User: The site on this PemK-like protein from Methanoregulaceae mixes arginines and lysines with exposed hydrophobic side chains and loop backbone. How does an antibody satisfy all of these at once?

Target: MSRYRKGDVILARIRISERGMAKIRPAVVIATLGEDLLLYPISHTPSWDQASVPLSLNDFIEGGLDILDDSHILTGQAVKISMSEVLGKKGRLSGPAMEILPTLTGP

Starting Fv: VH: QVQLVQSGAEVKKPGASVKVSCKGSGYNFIKYPIHWVRQAPGQRLEWIGEILAEVLGIKYNQKFKGRVTLTVDISASTAYMELSSLRSEDTAVYYCARPIDDSPTIIDIWGQGTLVTVSS VL: DVVMTQSPLSLPVTPGEPASISCRSSQSLLDSNGNNYLNWYLQKPGQSPQLLIYGASKRASGVPDRFSGSGSGTDFTLKISRVEAEDVGVYYCMQTLQLPYTFGQGTKVEIK

Co-folded model of the target and the binder:
Amino acid sequence: MSRYRKGDVILARIRISERGMAKIRPAVVIATLGEDLLLYPISHTPSWDQASVPLSLNDFIEGGLDILDDSHILTGQAVKISMSEVLGKKGRLSGPAMEILPTLTGP
Amino acid sequence: QVQLVQSGAEVKKPGASVKVSCKGSGYNFIKYPIHWVRQAPGQRLEWIGEILAEVLGIKYNQKFKGRVTLTVDISASTAYMELSSLRSEDTAVYYCARPIDDSPTIIDIWGQGTLVTVSS
Amino acid sequence: DVVMTQSPLSLPVTPGEPASISCRSSQSLLDSNGNNYLNWYLQKPGQSPQLLIYGASKRASGVPDRFSGSGSGTDFTLKISRVEAEDVGVYYCMQTLQLPYTFGQGTKVEIK
Repeated sequence: MSRYRKGDVILARIRISERGMAKIRPAVVIATLGEDLLLYPISHTPSWDQASVPLSLNDFIEGGLDILDDSHILTGQAVKISMSEVLGKKGRLSGPAMEILPTLTGP
Repeated sequence: QVQLVQSGAEVKKPGASVKVSCKGSGYNFIKYPIHWVRQAPGQRLEWIGEILAEVLGIKYNQKFKGRVTLTVDISASTAYMELSSLRSEDTAVYYCARPIDDSPTIIDIWGQGTLVTVSS
Repeated sequence: DVVMTQSPLSLPVTPGEPASISCRSSQSLLDSNGNNYLNWYLQKPGQSPQLLIYGASKRASGVPDRFSGSGSGTDFTLKISRVEAEDVGVYYCMQTLQLPYTFGQGTKVEIK
């Protein structure tokens, strides 16, 4: 059903909370919701008042070779998008990298 | 100096195919989608599709289902649009275009256009 | 598909007079952040389209300030405060909120 699964890093048209329009931006898939995806955006400019987690090439088990230094997963800025806004897959995060994200914590 | 330069005009018969090229220069070709838009004589502009070379991401207008194919040659920084089973109503100027850097939906840079004439 | 409807389709003007072009969409072009996904283009005779306005109201680089855009949601307006001879051509609105992207019919502005 879904081409994309939790832990994938994709490129998609993503609207952020600032005044900007949608931009092509990398993001981590954290859930599939029917024909929609729940994502954490990836940025080199983390917000001072929102949670983020550093991201490096060592966090990828697939792809990720052209990700910028000082990248962060914006865990305080989850977004929901339609699958139609997804342009393609950039890579996949490791199990350990996913476990430190807020939606992965569990007993 | 960001530029999109398209291939020259084509005259085709009904039932044939045409392949229009669009060479990008002055920017990182794989990071920006190439959109294709056409305009029949006296008609409105019509979006055909887009291709993002970075992930080979392709979106098509369903109106053209099965007749249009978008491809890229990354080493040549060139996008291609192929339209098959041509009809007289496909006579149009075909444009490639790309968005401005930060706003993928704000299409600002256009090729010069390629006239495709379909006649018997 | 989102249907874009322009009015008028033909607009003869005298140089120095104002012009106003309406564009309506069949559904809202607002995103959740309050941005409108509407662009205005001018296509001069024999040329490729050129961007005038994006986000309903923001002028593209190099566009004279006699061009202004307004409106939100489903109703949009392009105004030219004083038409110049170089402003002749066909004006199009375009929505970029959802695929397929769609254009209005065009408004031909010409000197009467």

Expert: It has to balance charge pairing, packing and hydrogen bonding, and single replacements probe where each matters. All structures and binding effects here are computed, and none is measured. Residues are numbered sequentially along each chain, not by an antibody scheme.

User: Heavy-chain Asp102, in CDR-H3, rests against target Lys23. What does p.Asp102Leu do?

Expert: It is predicted to be strongly deleterious, so the starting design remains the incumbent, the best so far. The mutant has no reliable modelled pose, but leucine plausibly suits this basic neighbourhood less than a polar group does.

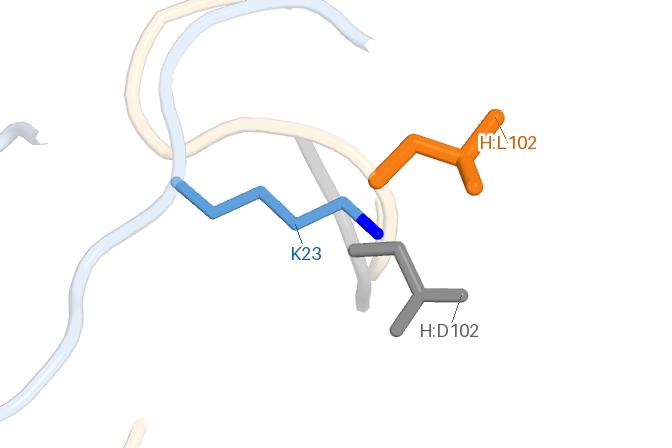
Heavy-chain p.Asp102Leu is overlaid on the earlier pose near target Lys23, with the old side chain gray, the new one orange and the target blue. These views use one predicted model apiece and draw its polar contacts as dashes; the description keeps to bonds found in a majority of the models.

User: Its neighbour, heavy-chain Ser103, only grazes target Ala22. What about p.Ser103Thr?

Expert: This replacement is predicted to be beneficial, and the mutant becomes the incumbent. Threonine lies against target Met21 and hydrogen-bonds to Lys23. Heavy-chain Asp102 gains a backbone-to-backbone hydrogen bond with target Ile24 and a salt bridge with Arg25, while heavy-chain Val55 and Ile106 lose contact with target Lys90 and Met21, respectively. The branched side chain may steady the loop.

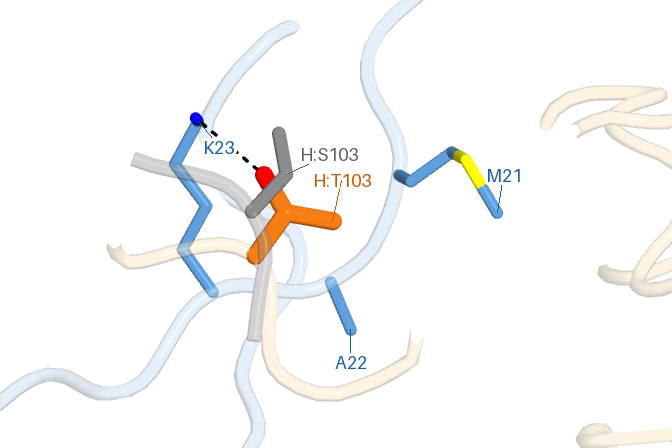
Heavy-chain p.Ser103Thr is shown with target Met21, Ala22 and Lys23.

User: In CDR-L1, light-chain Asn35 hydrogen-bonds to the backbone of target Arg19 and Gly20 and touches Met21. How does p.Asn35Ser fare?

Expert: It is predicted to be neutral and is not kept. Serine hardly reaches target Gly20 and Met21, and light-chain Asp31 stops packing against target Arg15. Heavy-chain Ile106 regains target Met21, which may compensate.

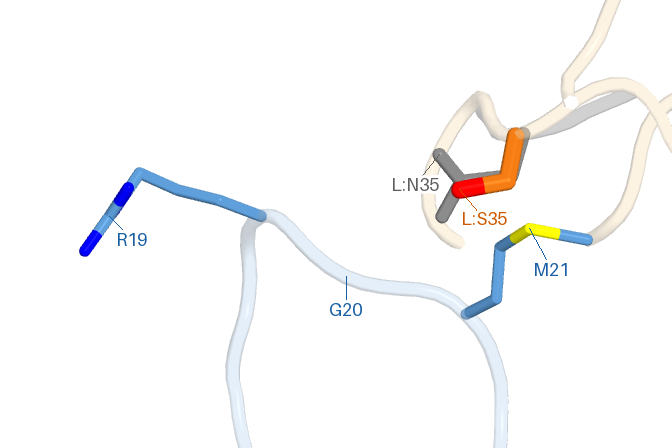
Light-chain p.Asn35Ser appears beside target Arg19, Gly20 and Met21.

User: Nearby, light-chain Tyr37 contacts target Met21 and hydrogen-bonds to the Ala22 backbone. What follows from p.Tyr37Phe?

Expert: Removing the hydroxyl is predicted to be strongly deleterious. The ring still meets Met21, but the Ala22 bond disappears, as do bonds from light-chain Asn33 and Asn35 to the backbone of target Ser17 and Gly20. The hydroxyl may help align CDR-L1 with the target loop.

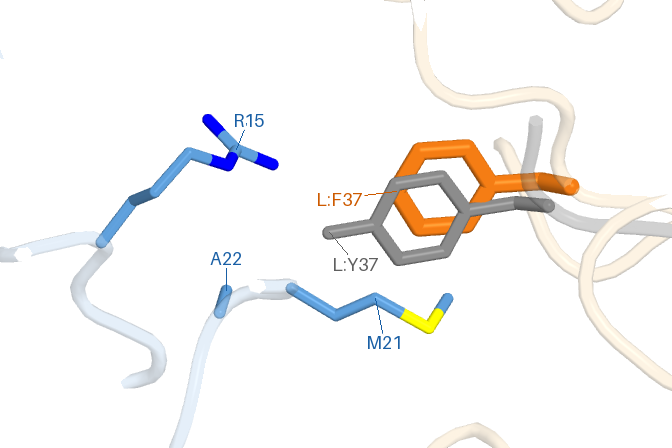
Light-chain p.Tyr37Phe is drawn with target Arg15, Met21 and Ala22.

User: Heavy-chain Asp102 now packs against target Lys23, forms salt bridges with Lys23 and Arg25, and pairs backbones with Ile24. What about p.Asp102Gly?

Expert: Glycine is predicted to be strongly deleterious. No trustworthy pose emerges, though losing the polar side chain and loosening the loop could both contribute.

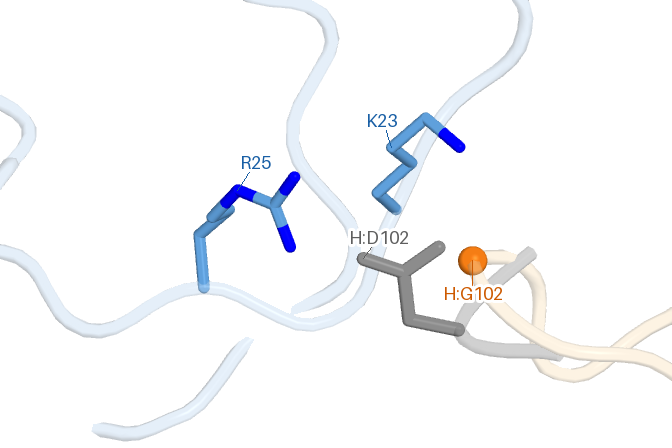
Heavy-chain p.Asp102Gly is overlaid on the earlier pose beside target Lys23 and Arg25.

User: Light-chain Asn35 still engages target Arg19, Gly20 and Met21. What does p.Asn35Leu do?

Expert: The change is predicted to be neutral, so asparagine stays. Leucine lies against Gly20 and Met21 without the backbone bonds, and heavy-chain Ile106 again reaches target Met21. Together with serine, this suggests that the asparagine's hydrogen bonds are dispensable.

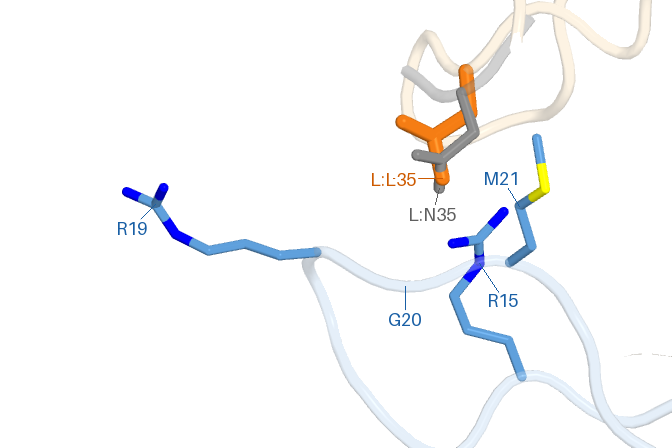
Light-chain p.Asn35Leu is shown with target Arg15, Arg19, Gly20 and Met21.

User: And p.Tyr37Val, at the light-chain tyrosine that meets target Met21 and the Ala22 backbone?

Expert: That is predicted to be deleterious. Valine keeps the Met21 contact, and heavy-chain Val55 regains target Lys90. Like phenylalanine, however, it lacks the bond to Ala22, the likely shared cost. It may suffer less because the neighbouring CDR-L1 bonds survive.

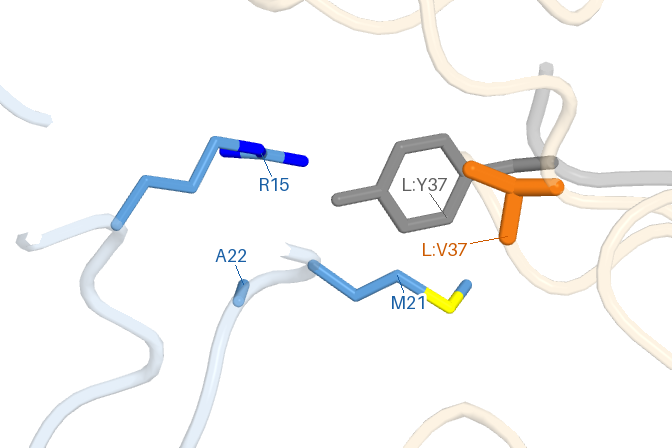
Light-chain p.Tyr37Val appears with target Arg15, Met21 and Ala22.

User: Heavy-chain Pro33, in CDR-H1, sits against target Ile24. How does p.Pro33Leu fare?

Expert: It is predicted to be beneficial and joins heavy-chain Thr103 in the incumbent. Leucine also contacts Ile24, and heavy-chain Val55 recovers target Lys90. A longer aliphatic side chain probably fits this hydrophobic strand residue better.

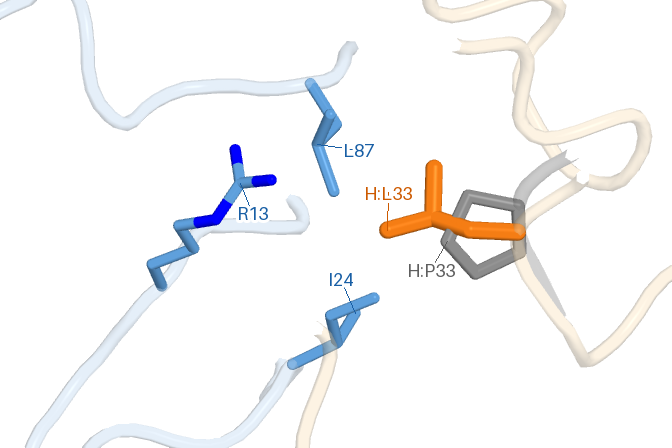
Heavy-chain p.Pro33Leu is drawn with target Arg13, Ile24 and Leu87.

User: With heavy-chain Leu33 now against target Ile24, what does p.Leu33His do?

Expert: Histidine is predicted to be strongly deleterious, so leucine stays. The mutant cannot be placed with confidence. A rigid, polar ring presumably fits poorly where nonpolar proline and leucine are accommodated.

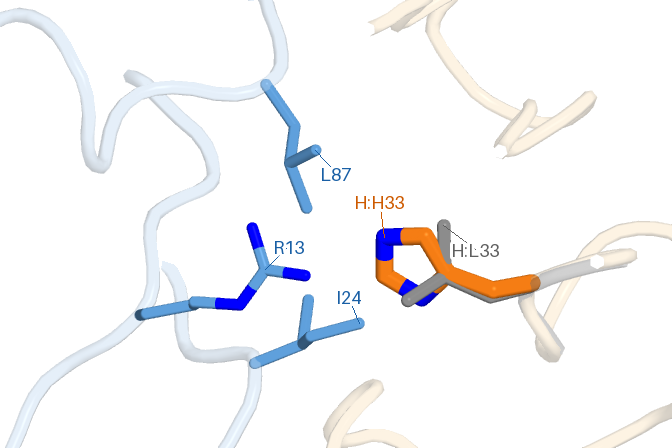
Heavy-chain p.Leu33His is overlaid on the earlier pose near target Arg13, Ile24 and Leu87.

User: In this incumbent, heavy-chain Asp102 has packing and a salt bridge with target Lys23, plus the backbone bond to Ile24. What about p.Asp102Asn?

Expert: The amide is predicted to be neutral and is not adopted. It gives up the salt bridge, keeps the other contacts and adds a hydrogen bond to the Ile24 backbone, while heavy-chain Lys59 gains target Leu87. Given the leucine and glycine results, a short polar side chain seems to matter more than charge.

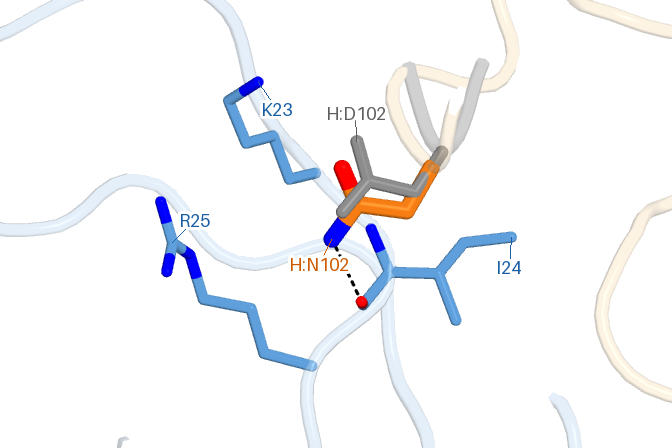
Heavy-chain p.Asp102Asn is shown with target Lys23, Ile24 and Arg25.

User: Heavy-chain Asp108, in CDR-H3, makes no lasting contact with the target. What follows from p.Asp108Ala?

Expert: It is predicted to be neutral, leaving the incumbent unchanged. Alanine also stays clear of the target, which probably explains the tolerance, although heavy-chain Val55 loses target Lys90.

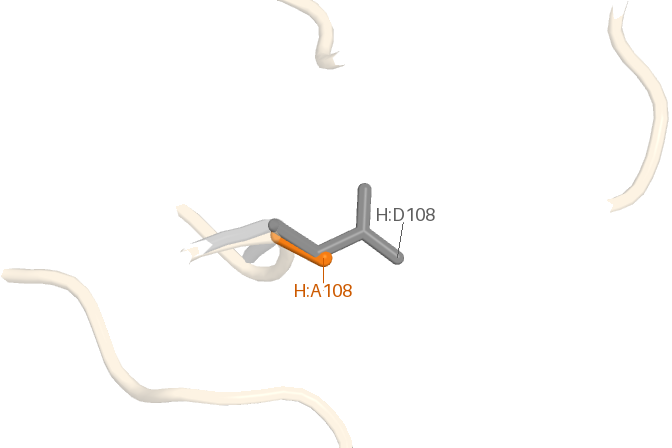
Heavy-chain p.Asp108Ala is shown with no target residue near enough to draw.

User: Heavy-chain Pro104, in the same loop, nestles against target Arg13, Lys23 and Ile24. How does p.Pro104Asp fare?

Expert: Despite those basic neighbours, aspartate is predicted to be strongly deleterious. It only brushes target Ala22 and Ile24, and heavy-chain Asp102 loses its packing against target Lys23 and its backbone bond to Ile24. Proline's ring probably shapes the loop for those contacts.

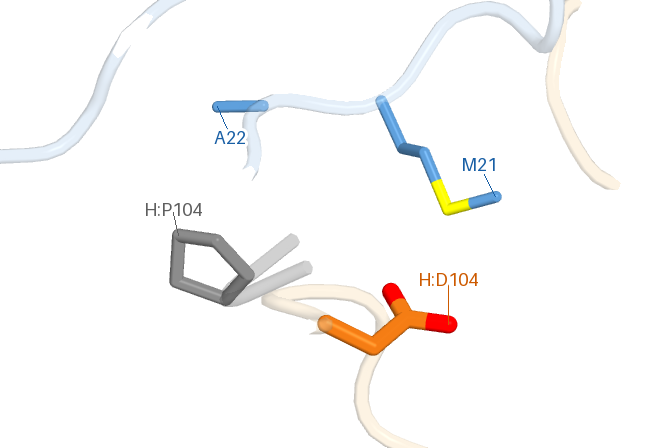
Heavy-chain p.Pro104Asp appears near target Met21 and Ala22, with the old binder overlaid on the new pose.

User: Heavy-chain Glu50, in CDR-H2, forms a salt bridge with target Arg13. What does p.Glu50Trp do?

Expert: This replacement is predicted to be strongly deleterious. Tryptophan scarcely meets Arg13, which also loses its hydrogen bond from light-chain Tyr101. Depriving the arginine of these polar partners is the likely cost.

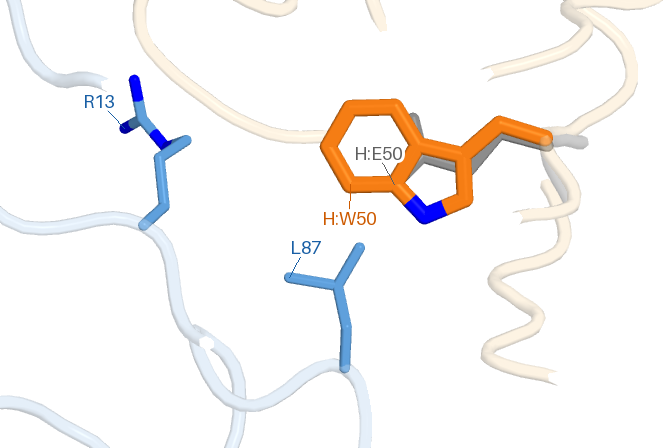
Heavy-chain p.Glu50Trp is drawn with target Arg13 and Leu87.

User: Heavy-chain Thr105, in CDR-H3, just skims target Met21. What about p.Thr105Val?

Expert: Swapping the hydroxyl for a methyl is predicted to be deleterious. Valine skims Met21 in the same way, so the contacts do not explain the result.

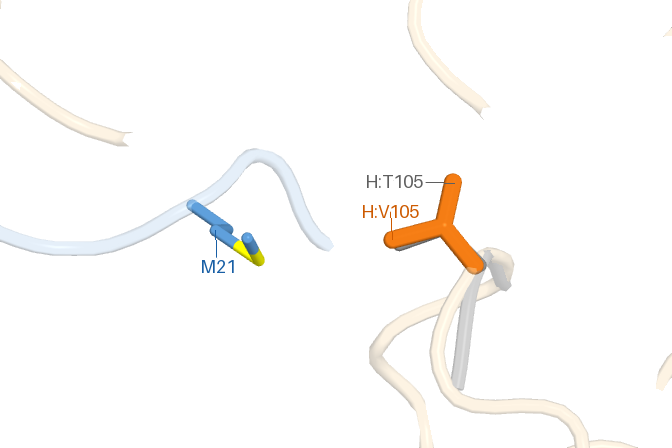
Heavy-chain p.Thr105Val appears beside target Met21.

User: And p.Pro104Phe, at the heavy-chain proline lying against target Arg13, Lys23 and Ile24?

Expert: It is predicted to be strongly deleterious. Phenylalanine keeps those partners and adds Ala22, and heavy-chain Thr103 packs against target Lys23, but light-chain Tyr101 loses its bond to target Arg13. Extra contact apparently cannot replace proline's compact, constrained shape.

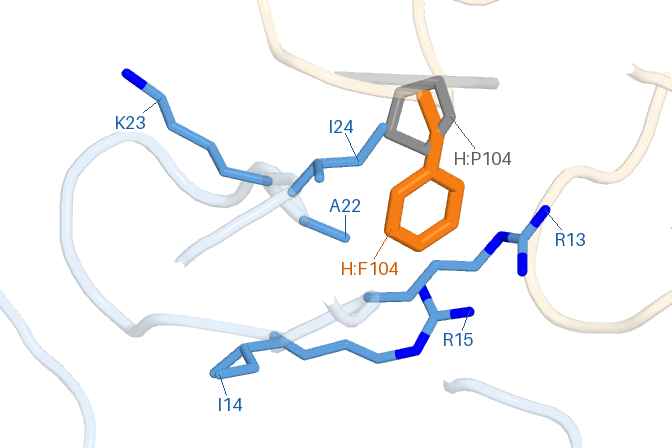
Heavy-chain p.Pro104Phe is shown among target residues including Arg13, Ala22, Lys23 and Ile24.

User: Which design comes out best overall?

Expert: The one carrying heavy-chain p.Pro33Leu and p.Ser103Thr. Together they are predicted to be strongly beneficial relative to the start, and the modelled interface is confident.

Final Fv: VH: QVQLVQSGAEVKKPGASVKVSCKGSGYNFIKYLIHWVRQAPGQRLEWIGEILAEVLGIKYNQKFKGRVTLTVDISASTAYMELSSLRSEDTAVYYCARPIDDTPTIIDIWGQGTLVTVSS VL: DVVMTQSPLSLPVTPGEPASISCRSSQSLLDSNGNNYLNWYLQKPGQSPQLLIYGASKRASGVPDRFSGSGSGTDFTLKISRVEAEDVGVYYCMQTLQLPYTFGQGTKVEIK

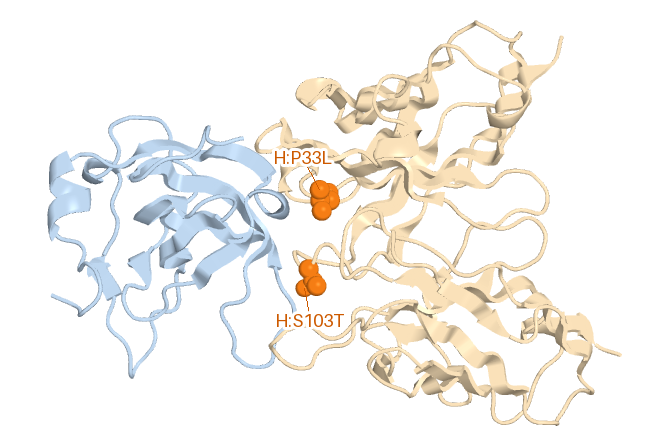
The whole final complex shows the target in pale blue and the binder in pale orange, with the replaced side chains as orange spheres.

User: What does this target want from a binder?

Expert: The predictions favor heavy-chain leucine at 33 against target Ile24, and heavy-chain glutamate at 50 paired with target Arg13. Along target Met21 to Ile24, they favor a heavy-chain loop with aspartate or asparagine at 102, threonine at 103, proline at 104 and threonine at 105. Light-chain 37 does best as tyrosine, whose hydroxyl reaches the target backbone, whereas light-chain 35 and heavy-chain 108 tolerate the replacements tried.

In the heavy chain, the predictions disfavor histidine at 33, tryptophan at 50, leucine or glycine at 102, aspartate or phenylalanine at 104, and valine at 105. In the light chain, they disfavor losing the hydroxyl at 37. On this basic surface, they reward close fit and well-placed polar groups over added negative charge or aromatic bulk.